# An antibody against a trypanosome VIT domain-containing protein

How does an antibody grip a surface where acidic, basic and greasy side chains lie close together? This site on a VIT domain-containing protein from Trypanosoma combines an acidic loop with strands bearing valines and lysines. Covering a charge strips away its water, so it needs a partner in return, while nonpolar patches need a close fit.

The target: MVLPPRHVYSARVKNTTSKLVKLHATYAMPNNMEDVEVSVLIQPGESAVLQQKVVQVEHMELTAHIRCIAVDGAKLEAPFDGVNSPVKDYSVEIRSDGNILQLHGHP

The starting antibody variable domains: VH: QVHLVQSGAEVKEPGSSVTVSCKASGGSFSKHSISWVRQAPGQGLEWMGGIYPKSGRTTSAQRFQGRVTFTADESTTTVYMDLSSLRSDDTAVYYCARRGGREFPGKQVPPVNYFESWGQGTLVTVSS VL: EIVMTQSPATLSLSSGERATLSCRASRSSILEFAWYQQKPGQAPRLLIYDLIYLQTGFSARFAGSGSGTEFTLTISSLQSEDSAIYYCQQFDFNQRYTFGQGTKVEIK

The two are predicted to dock like this:
Amino acid sequence: MVLPPRHVYSARVKNTTSKLVKLHATYAMPNNMEDVEVSVLIQPGESAVLQQKVVQVEHMELTAHIRCIAVDGAKLEAPFDGVNSPVKDYSVEIRSDGNILQLHGHP
Amino acid sequence: QVHLVQSGAEVKEPGSSVTVSCKASGGSFSKHSISWVRQAPGQGLEWMGGIYPKSGRTTSAQRFQGRVTFTADESTTTVYMDLSSLRSDDTAVYYCARRGGREFPGKQVPPVNYFESWGQGTLVTVSS
Amino acid sequence: EIVMTQSPATLSLSSGERATLSCRASRSSILEFAWYQQKPGQAPRLLIYDLIYLQTGFSARFAGSGSGTEFTLTISSLQSEDSAIYYCQQFDFNQRYTFGQGTKVEIK
């Protein structure tokens, strides 16, 4: 039996802290291509979208999926909490606990 | 801590081909792509393409498609750039360069898309 | 293809002056951005990555900034060892790289 992949194709990340946060995301590329890194600066209280990325390989469109979402001192890695089949618009919050950043994710 | 060592300078006739090697040490050979960047005398940097040794997948800049081939040999941790149909304007220093990672304070470092390590360069002169 | 255009071509300043180097992308589809320093006879060195982060081994006198299609490298107090050619670079999601043509910084 083949189960559906536990992939996240896009995510919305909200910075609930009072500081500017640098977010990193790693996209797992299709067709055994090398992972691609994306960086986003998110202002306090604002959100950013890690867009779904489609890659043209020869005559095919193949979809990358998000493998890792990271900030200074914290990361979420696939498989992500609450993901049992492919998901778009996965929700992530950046929170602070004292001086330490935390990431919390849910579909 | 990746160290890249390239083959020595070459002098070539127009219409011939050249192979430049790049031996990597001090890291996992297969897990990061190695690109080739050339620089003609007095000119800027020009990305040519590269290879991801883990899969053998290659990417070439459109300008070089059909003339350049990249290969990798895991047993010797060496990549090769073959450029064919050489012309005088292919005279340049050819660099290999490798993506690296960055450490976040207190946490694992994600991969970096940028060229952190560079070979010493290989001068290829195409005589007129 | 995205074209990266740097200005000025040459920046000739006195020691201690503030240097400002510009890089303009032909469109806003740039995913990632970096700056490299190259001294005569040497391979380039990664200087600034992810727009603003300084590579280990470089002085805090170097700072990167920018957004959209406009990017800037600033050297706050130019030193003799900063004499070099500086290249901007972009990376797109199809794993292609483009360099600017370079800005030569020299000390009078």

All structures and outcomes here are computed, with each predicted complex judged at its interface; nothing is measured. H: and L: mark the antibody's heavy and light chains, each numbered sequentially, and unprefixed residues are the target's. Each mutant is built on and compared with the incumbent, the best design so far.

## The acidic loop

Would H:Arg99 to Met, H:Pro110 to Asp and L:Gln95 to Ile help or hurt the interaction? They are predicted to hurt it badly. In the incumbent, H:Arg99, in the third heavy loop, forms a salt bridge with Glu34 and hydrogen-bonds to the Asp35 backbone. H:Pro110 rests on His24, and L:Gln95 touches Val36 and bonds to the Glu34 backbone. The mutant yields no reliable complex, plausibly because Glu34 loses its countercharge.

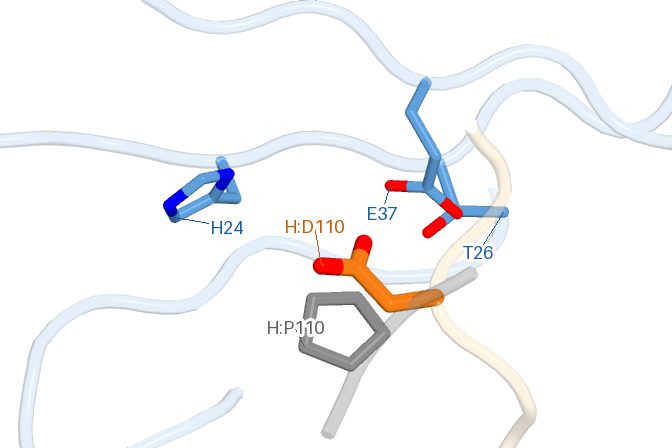
H:Pro110 to Asp, overlaid on the earlier pose near His24, Thr26 and Glu37, with the old side chain gray, the new one orange and target residues blue. These views use one predicted model apiece and draw its polar contacts as dashes; only those that persist from model to model count as bonds in the text.

With H:Ser33 to His and H:Val112 to Ala, does the antibody hold on as well as before? No, its predicted hold is far weaker. H:Ser33, in the first heavy loop, bonds to Glu34 through both backbone and side chain, whereas H:Val112 only grazes Glu37. No convincing pose emerges, perhaps because a ring crowds the space that serine fits.

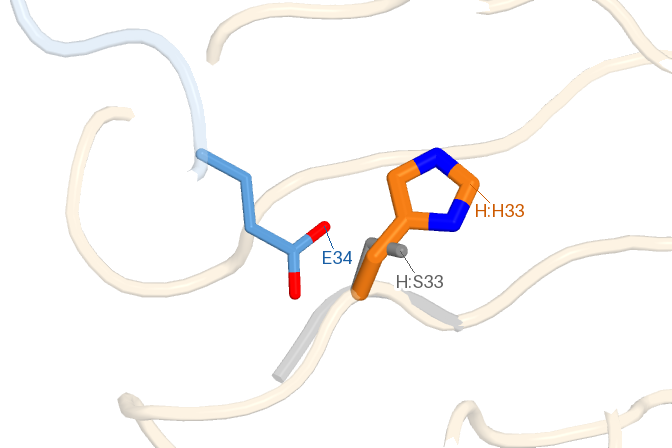
H:Ser33 to His beside Glu34, overlaid on the earlier pose.

## The hydrophobic patch and its borders

Do L:Phe91 to Tyr and L:Phe93 to Gln improve binding? No, predicted binding declines sharply. Both rings belong to the third light loop and lie against Val36, and L:Phe93 also reaches Tyr27, Met29, Lys53, Val55 and Ala64. The mutant cannot be placed with confidence. Polar groups probably suit this greasy patch poorly.

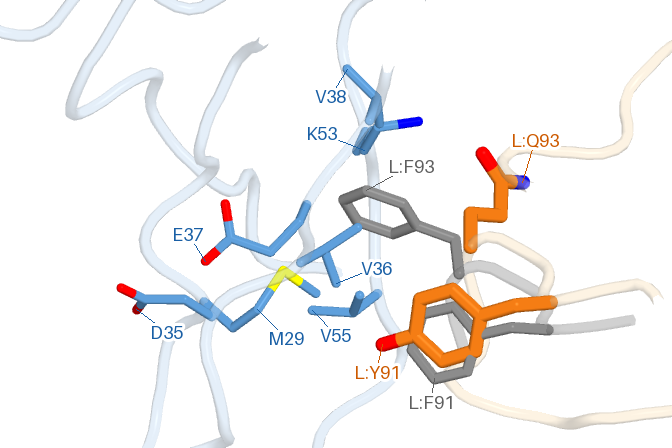
L:Phe93 to Gln and L:Phe91 to Tyr near Met29, Val36, Val38 and Val55.

Can H:Arg99 to Tyr, L:Phe91 to Met and L:Phe93 to Trp be regarded as beneficial? No, they are predicted to be very detrimental, and the pose is again uncertain. The Glu34 salt bridge becomes impossible, and both side chains over Val36 change shape. Either could be responsible.

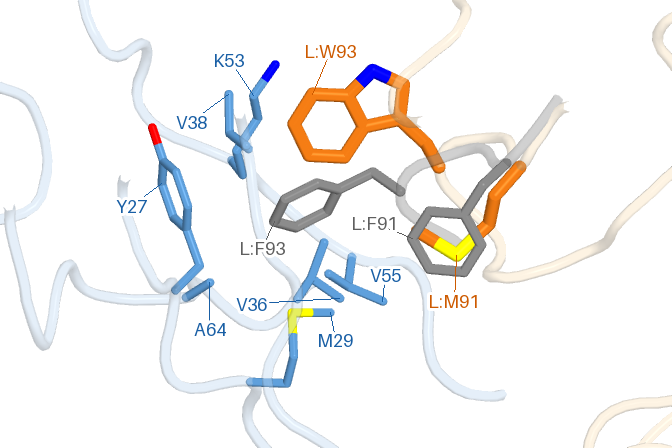
L:Phe93 to Trp and L:Phe91 to Met, overlaid on the earlier pose near Tyr27, Met29 and Val36.

Would ordering L:Tyr53 to Met with L:Gln95 to Ile give us a better binder? Yes, a much better one by prediction, and it becomes the incumbent. In the second light loop, methionine only brushes Lys22, where tyrosine packed. Isoleucine gives up glutamine's contacts with Glu34 and Val36.

The new contacts appear next door: L:Asn94 bonds to the backbones of Val54 and Gln56, and L:Phe93 trades Val55 and Ala64 for Val38. The third light loop may be settling more favorably, though neither substitution can be credited alone. Since L:Ile95 is tolerated here, the first mutant's trouble probably lay in its heavy chain.

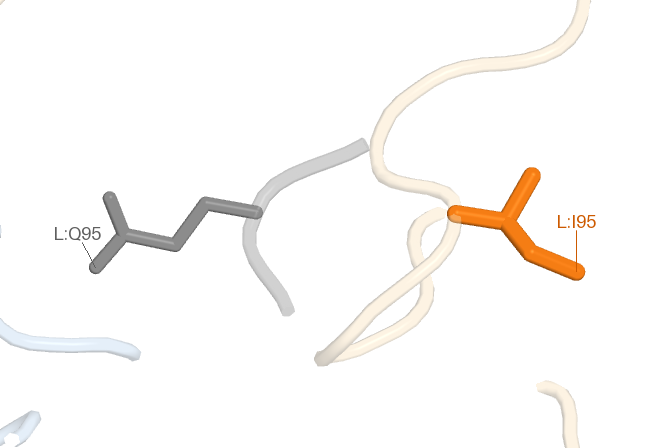
L:Gln95 to Ile, with the old binder overlaid on the new pose and no target residue close enough to draw.

Would H:Pro105 to Gly, L:Phe91 to Tyr and L:Phe93 to Tyr bind better or worse than the incumbent? Far worse, the prediction says. Glycine adds only a glancing touch on Gly73. L:Tyr91 leaves Val36, while L:Tyr93 gains Val55 and a bond to the Val54 backbone but loses Tyr27 and Val38. L:Asn94 also lets go of Gln56. The extra hydroxyls seem to disturb more than they supply.

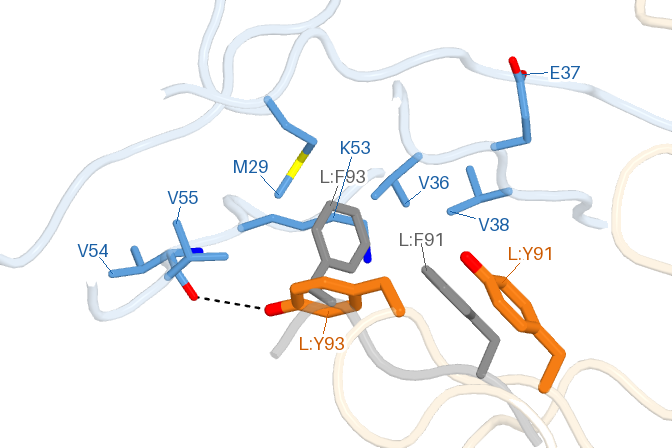
L:Phe93 to Tyr and L:Phe91 to Tyr near Val36, Glu37, Val38 and Val54.

## The heavy-chain loops and the second light loop

Would H:Ser33 to Tyr, H:Tyr52 to Glu and H:Asn113 to Arg help or hurt? They are expected to hurt greatly, and no dependable pose is found. In the incumbent, H:Tyr52 lies against Met33 and Glu34, and H:Asn113 packs on Glu37 and bonds to its backbone. The mutant puts both bulk and negative charge beside Glu34, and arginine may fit poorly at Glu37 despite its complementary charge.

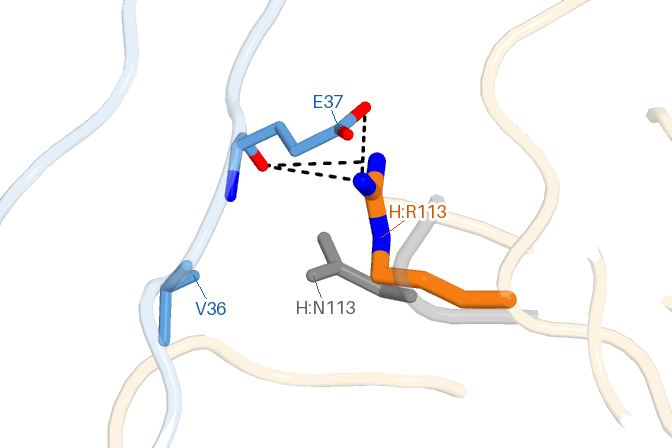
H:Asn113 to Arg near Val36 and Glu37.

After H:Lys31 to Asn and H:Phe104 to Val, is the target held as well as before? No, less well in the model. Either residue at H:31 merely skims Glu34, and neither at H:104 makes lasting contact. The contacts do not explain this loss.

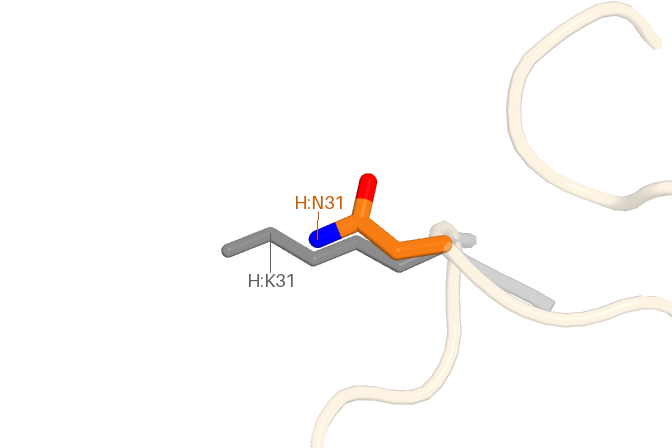
H:Lys31 to Asn, with no target residue close enough to draw.

Have H:Pro105 to Leu and L:Met53 to Phe improved binding? No, computed binding has declined. H:Leu105 stays clear of the target, as proline did. Phenylalanine packs against Lys22 and Leu41, but L:Asp50 loses its own packing on Lys22. The ring may displace its neighbor, or removing proline may loosen the heavy loop.

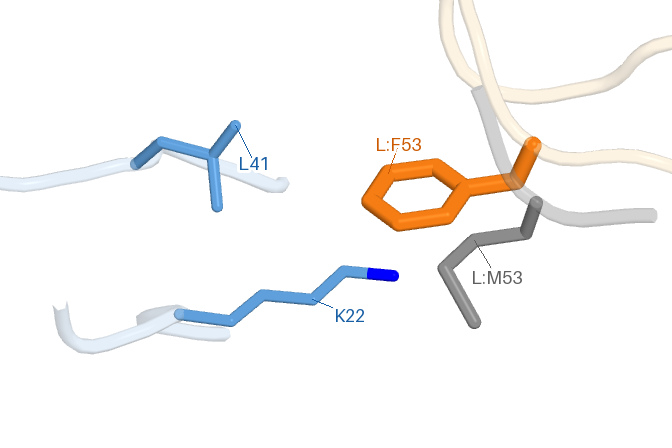
L:Met53 to Phe beside Lys22 and Leu41.

Are H:Arg57 to Glu and L:Asn94 to Asp beneficial? No, they are predicted to be strongly detrimental. H:Arg57, in the second heavy loop, bonded to Asn31 and packed on Asn32, which glutamate hardly reaches. L:Asp94 loses the bonds to Val54 and Gln56. A likely reason is that arginine and asparagine side chains can donate hydrogen bonds, whereas carboxylates only accept them.

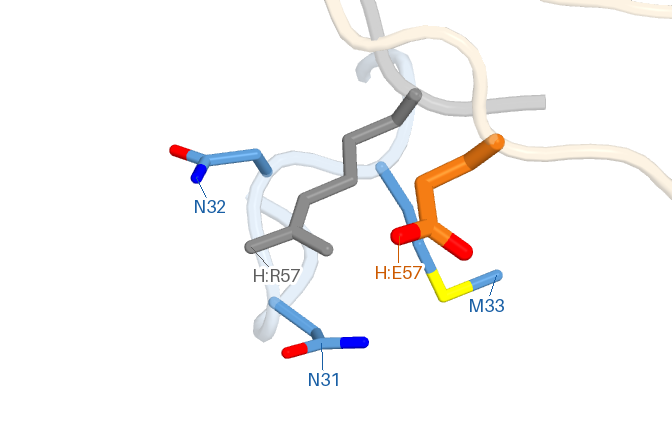
H:Arg57 to Glu near Asn31, Asn32 and Met33.

Would H:Asn113 to Asp with L:Ile52 to Leu give us a better binder? No, a far worse one by prediction, with no trustworthy pose. L:Ile52 only just meets Leu41, so suspicion falls on the lost amide beside Glu37. With both arginine and aspartate appearing in losing mutants, a compact, neutral side chain seems to suit H:113.

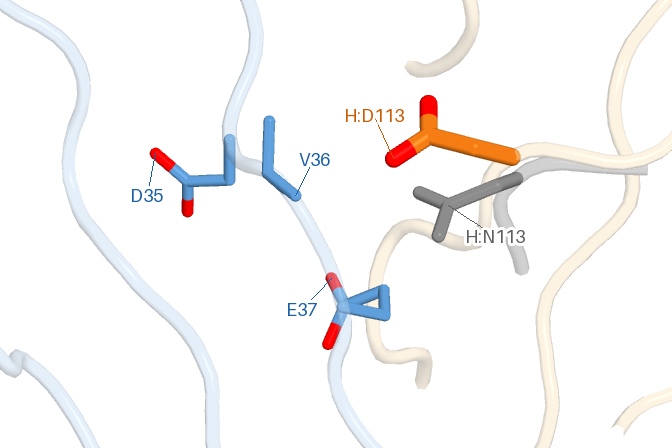
H:Asn113 to Asp, overlaid on the earlier pose near Asp35, Val36 and Glu37.

Would H:His32 to Phe, H:Tyr52 to Ile and L:Ile52 to Ser bind better or worse? Worse, as modelled. H:Phe32 and L:Ser52 lose their predecessors' faint contacts, and H:Ile52 exchanges Met33 for Asp35. The pose shifts, breaking the backbone bond from H:Ser33 to Glu34 and the bond from H:Ser55 to Asn32. New bonds from H:Ile51 and H:Arg57 apparently fail to compensate.

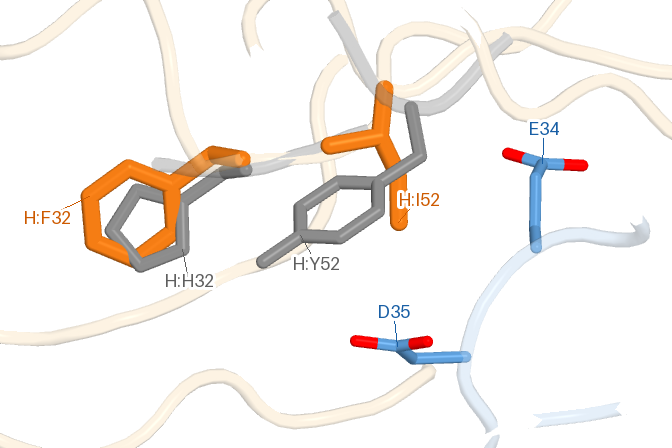
H:Tyr52 to Ile and H:His32 to Phe near Glu34 and Asp35, with the old binder overlaid on the new pose.

## Around Lys53 and Asn31

Would L:Ile30 to Asp, L:Leu31 to Ala and L:Glu32 to Asn help or hurt? They are predicted to help, and this mutant becomes the incumbent. In the first light loop, L:Ile30 had no steady contact, but aspartate forms a salt bridge with Lys53. Alanine gives up leucine's packing on that lysine. Asparagine loses Val38 but keeps the bond to the Ser39 backbone. Moving the negative charge to where it has a partner plausibly helps, though the three changes are not tested separately.

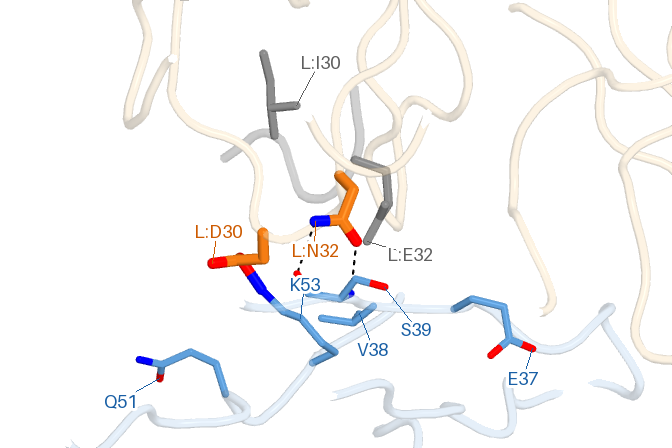
L:Glu32 to Asn and L:Ile30 to Asp near Val38, Ser39 and Lys53.

With H:Arg57 to Tyr and L:Phe93 to Ala, does the antibody hold on equally well? No, its computed grip weakens. Tyrosine leans on Met33 but makes neither of arginine's bonds to Asn31. Alanine only grazes the patch that phenylalanine covered. Both losses probably contribute.

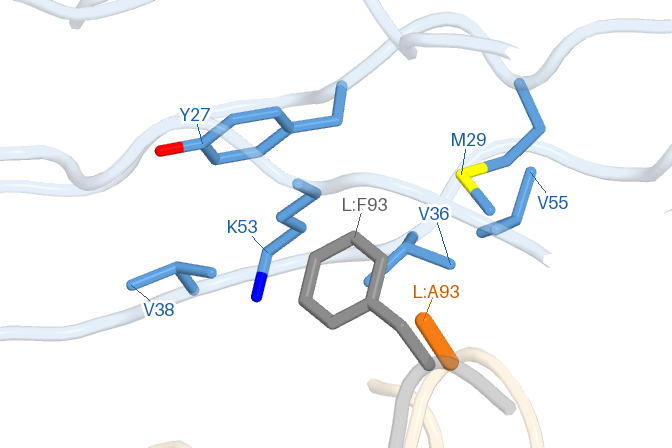
L:Phe93 to Ala near Tyr27, Met29, Val36 and Val38.

Do H:Lys31 to Asn, H:Arg57 to Pro and H:Arg99 to Ser improve binding? No, predicted binding falls steeply. None of the new residues keeps steady contact, and the antibody adopts a different pose. Gone are the bonds to Asn31 and the salt bridges that H:Arg99 makes in the incumbent with both Glu34 and Glu37, which likely anchored the heavy chain.

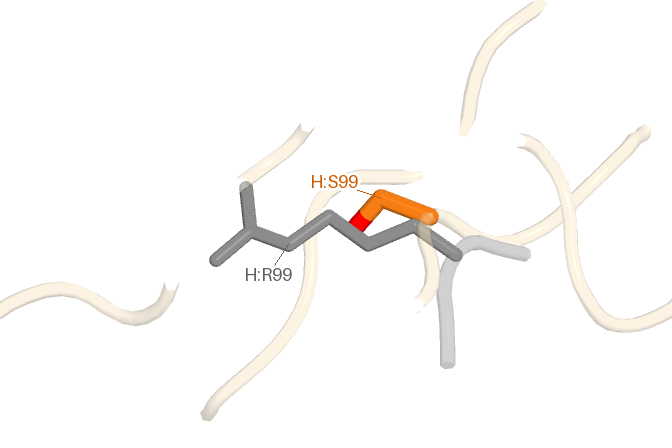
H:Arg99 to Ser, with the old binder overlaid on the new pose and no target residue close enough to draw.

## What the target asks of a binder

The best design carries L:Asp30, L:Ala31, L:Asn32, L:Met53 and L:Ile95, with the heavy chain unchanged. It has a confidently modelled interface and is predicted to bind far better than the start.

Its sequence: VH: QVHLVQSGAEVKEPGSSVTVSCKASGGSFSKHSISWVRQAPGQGLEWMGGIYPKSGRTTSAQRFQGRVTFTADESTTTVYMDLSSLRSDDTAVYYCARRGGREFPGKQVPPVNYFESWGQGTLVTVSS VL: EIVMTQSPATLSLSSGERATLSCRASRSSDANFAWYQQKPGQAPRLLIYDLIMLQTGFSARFAGSGSGTEFTLTISSLQSEDSAIYYCQQFDFNIRYTFGQGTKVEIK

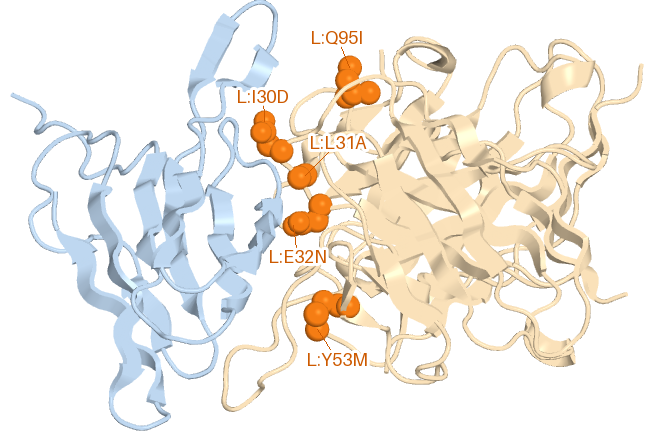
The final complex, with the target pale blue, the binder pale orange and side chains that differ from the start as orange spheres.

Because substitutions came in groups, each position's role is an inference. At the acidic loop, the predictions favor a positive charge at H:99 for Glu34 and Glu37, a small hydrogen-bonding serine at H:33, tyrosine at H:52, and arginine at H:57 to reach Asn31. Around Val36, they favor plain phenyl rings at L:91 and L:93. The target's exposed backbone is best met by neutral amides at H:113, L:32 and L:94, and its lysines by aspartates, L:Asp30 for Lys53 and L:Asp50 for Lys22. Nonpolar L:Met53 and L:Ile95 are favored as a pair despite little direct contact.

The predictions argue against removing either arginine, crowding H:33, adding acids beside the acidic loop or at L:94, and resizing the two phenyl rings or making them polar.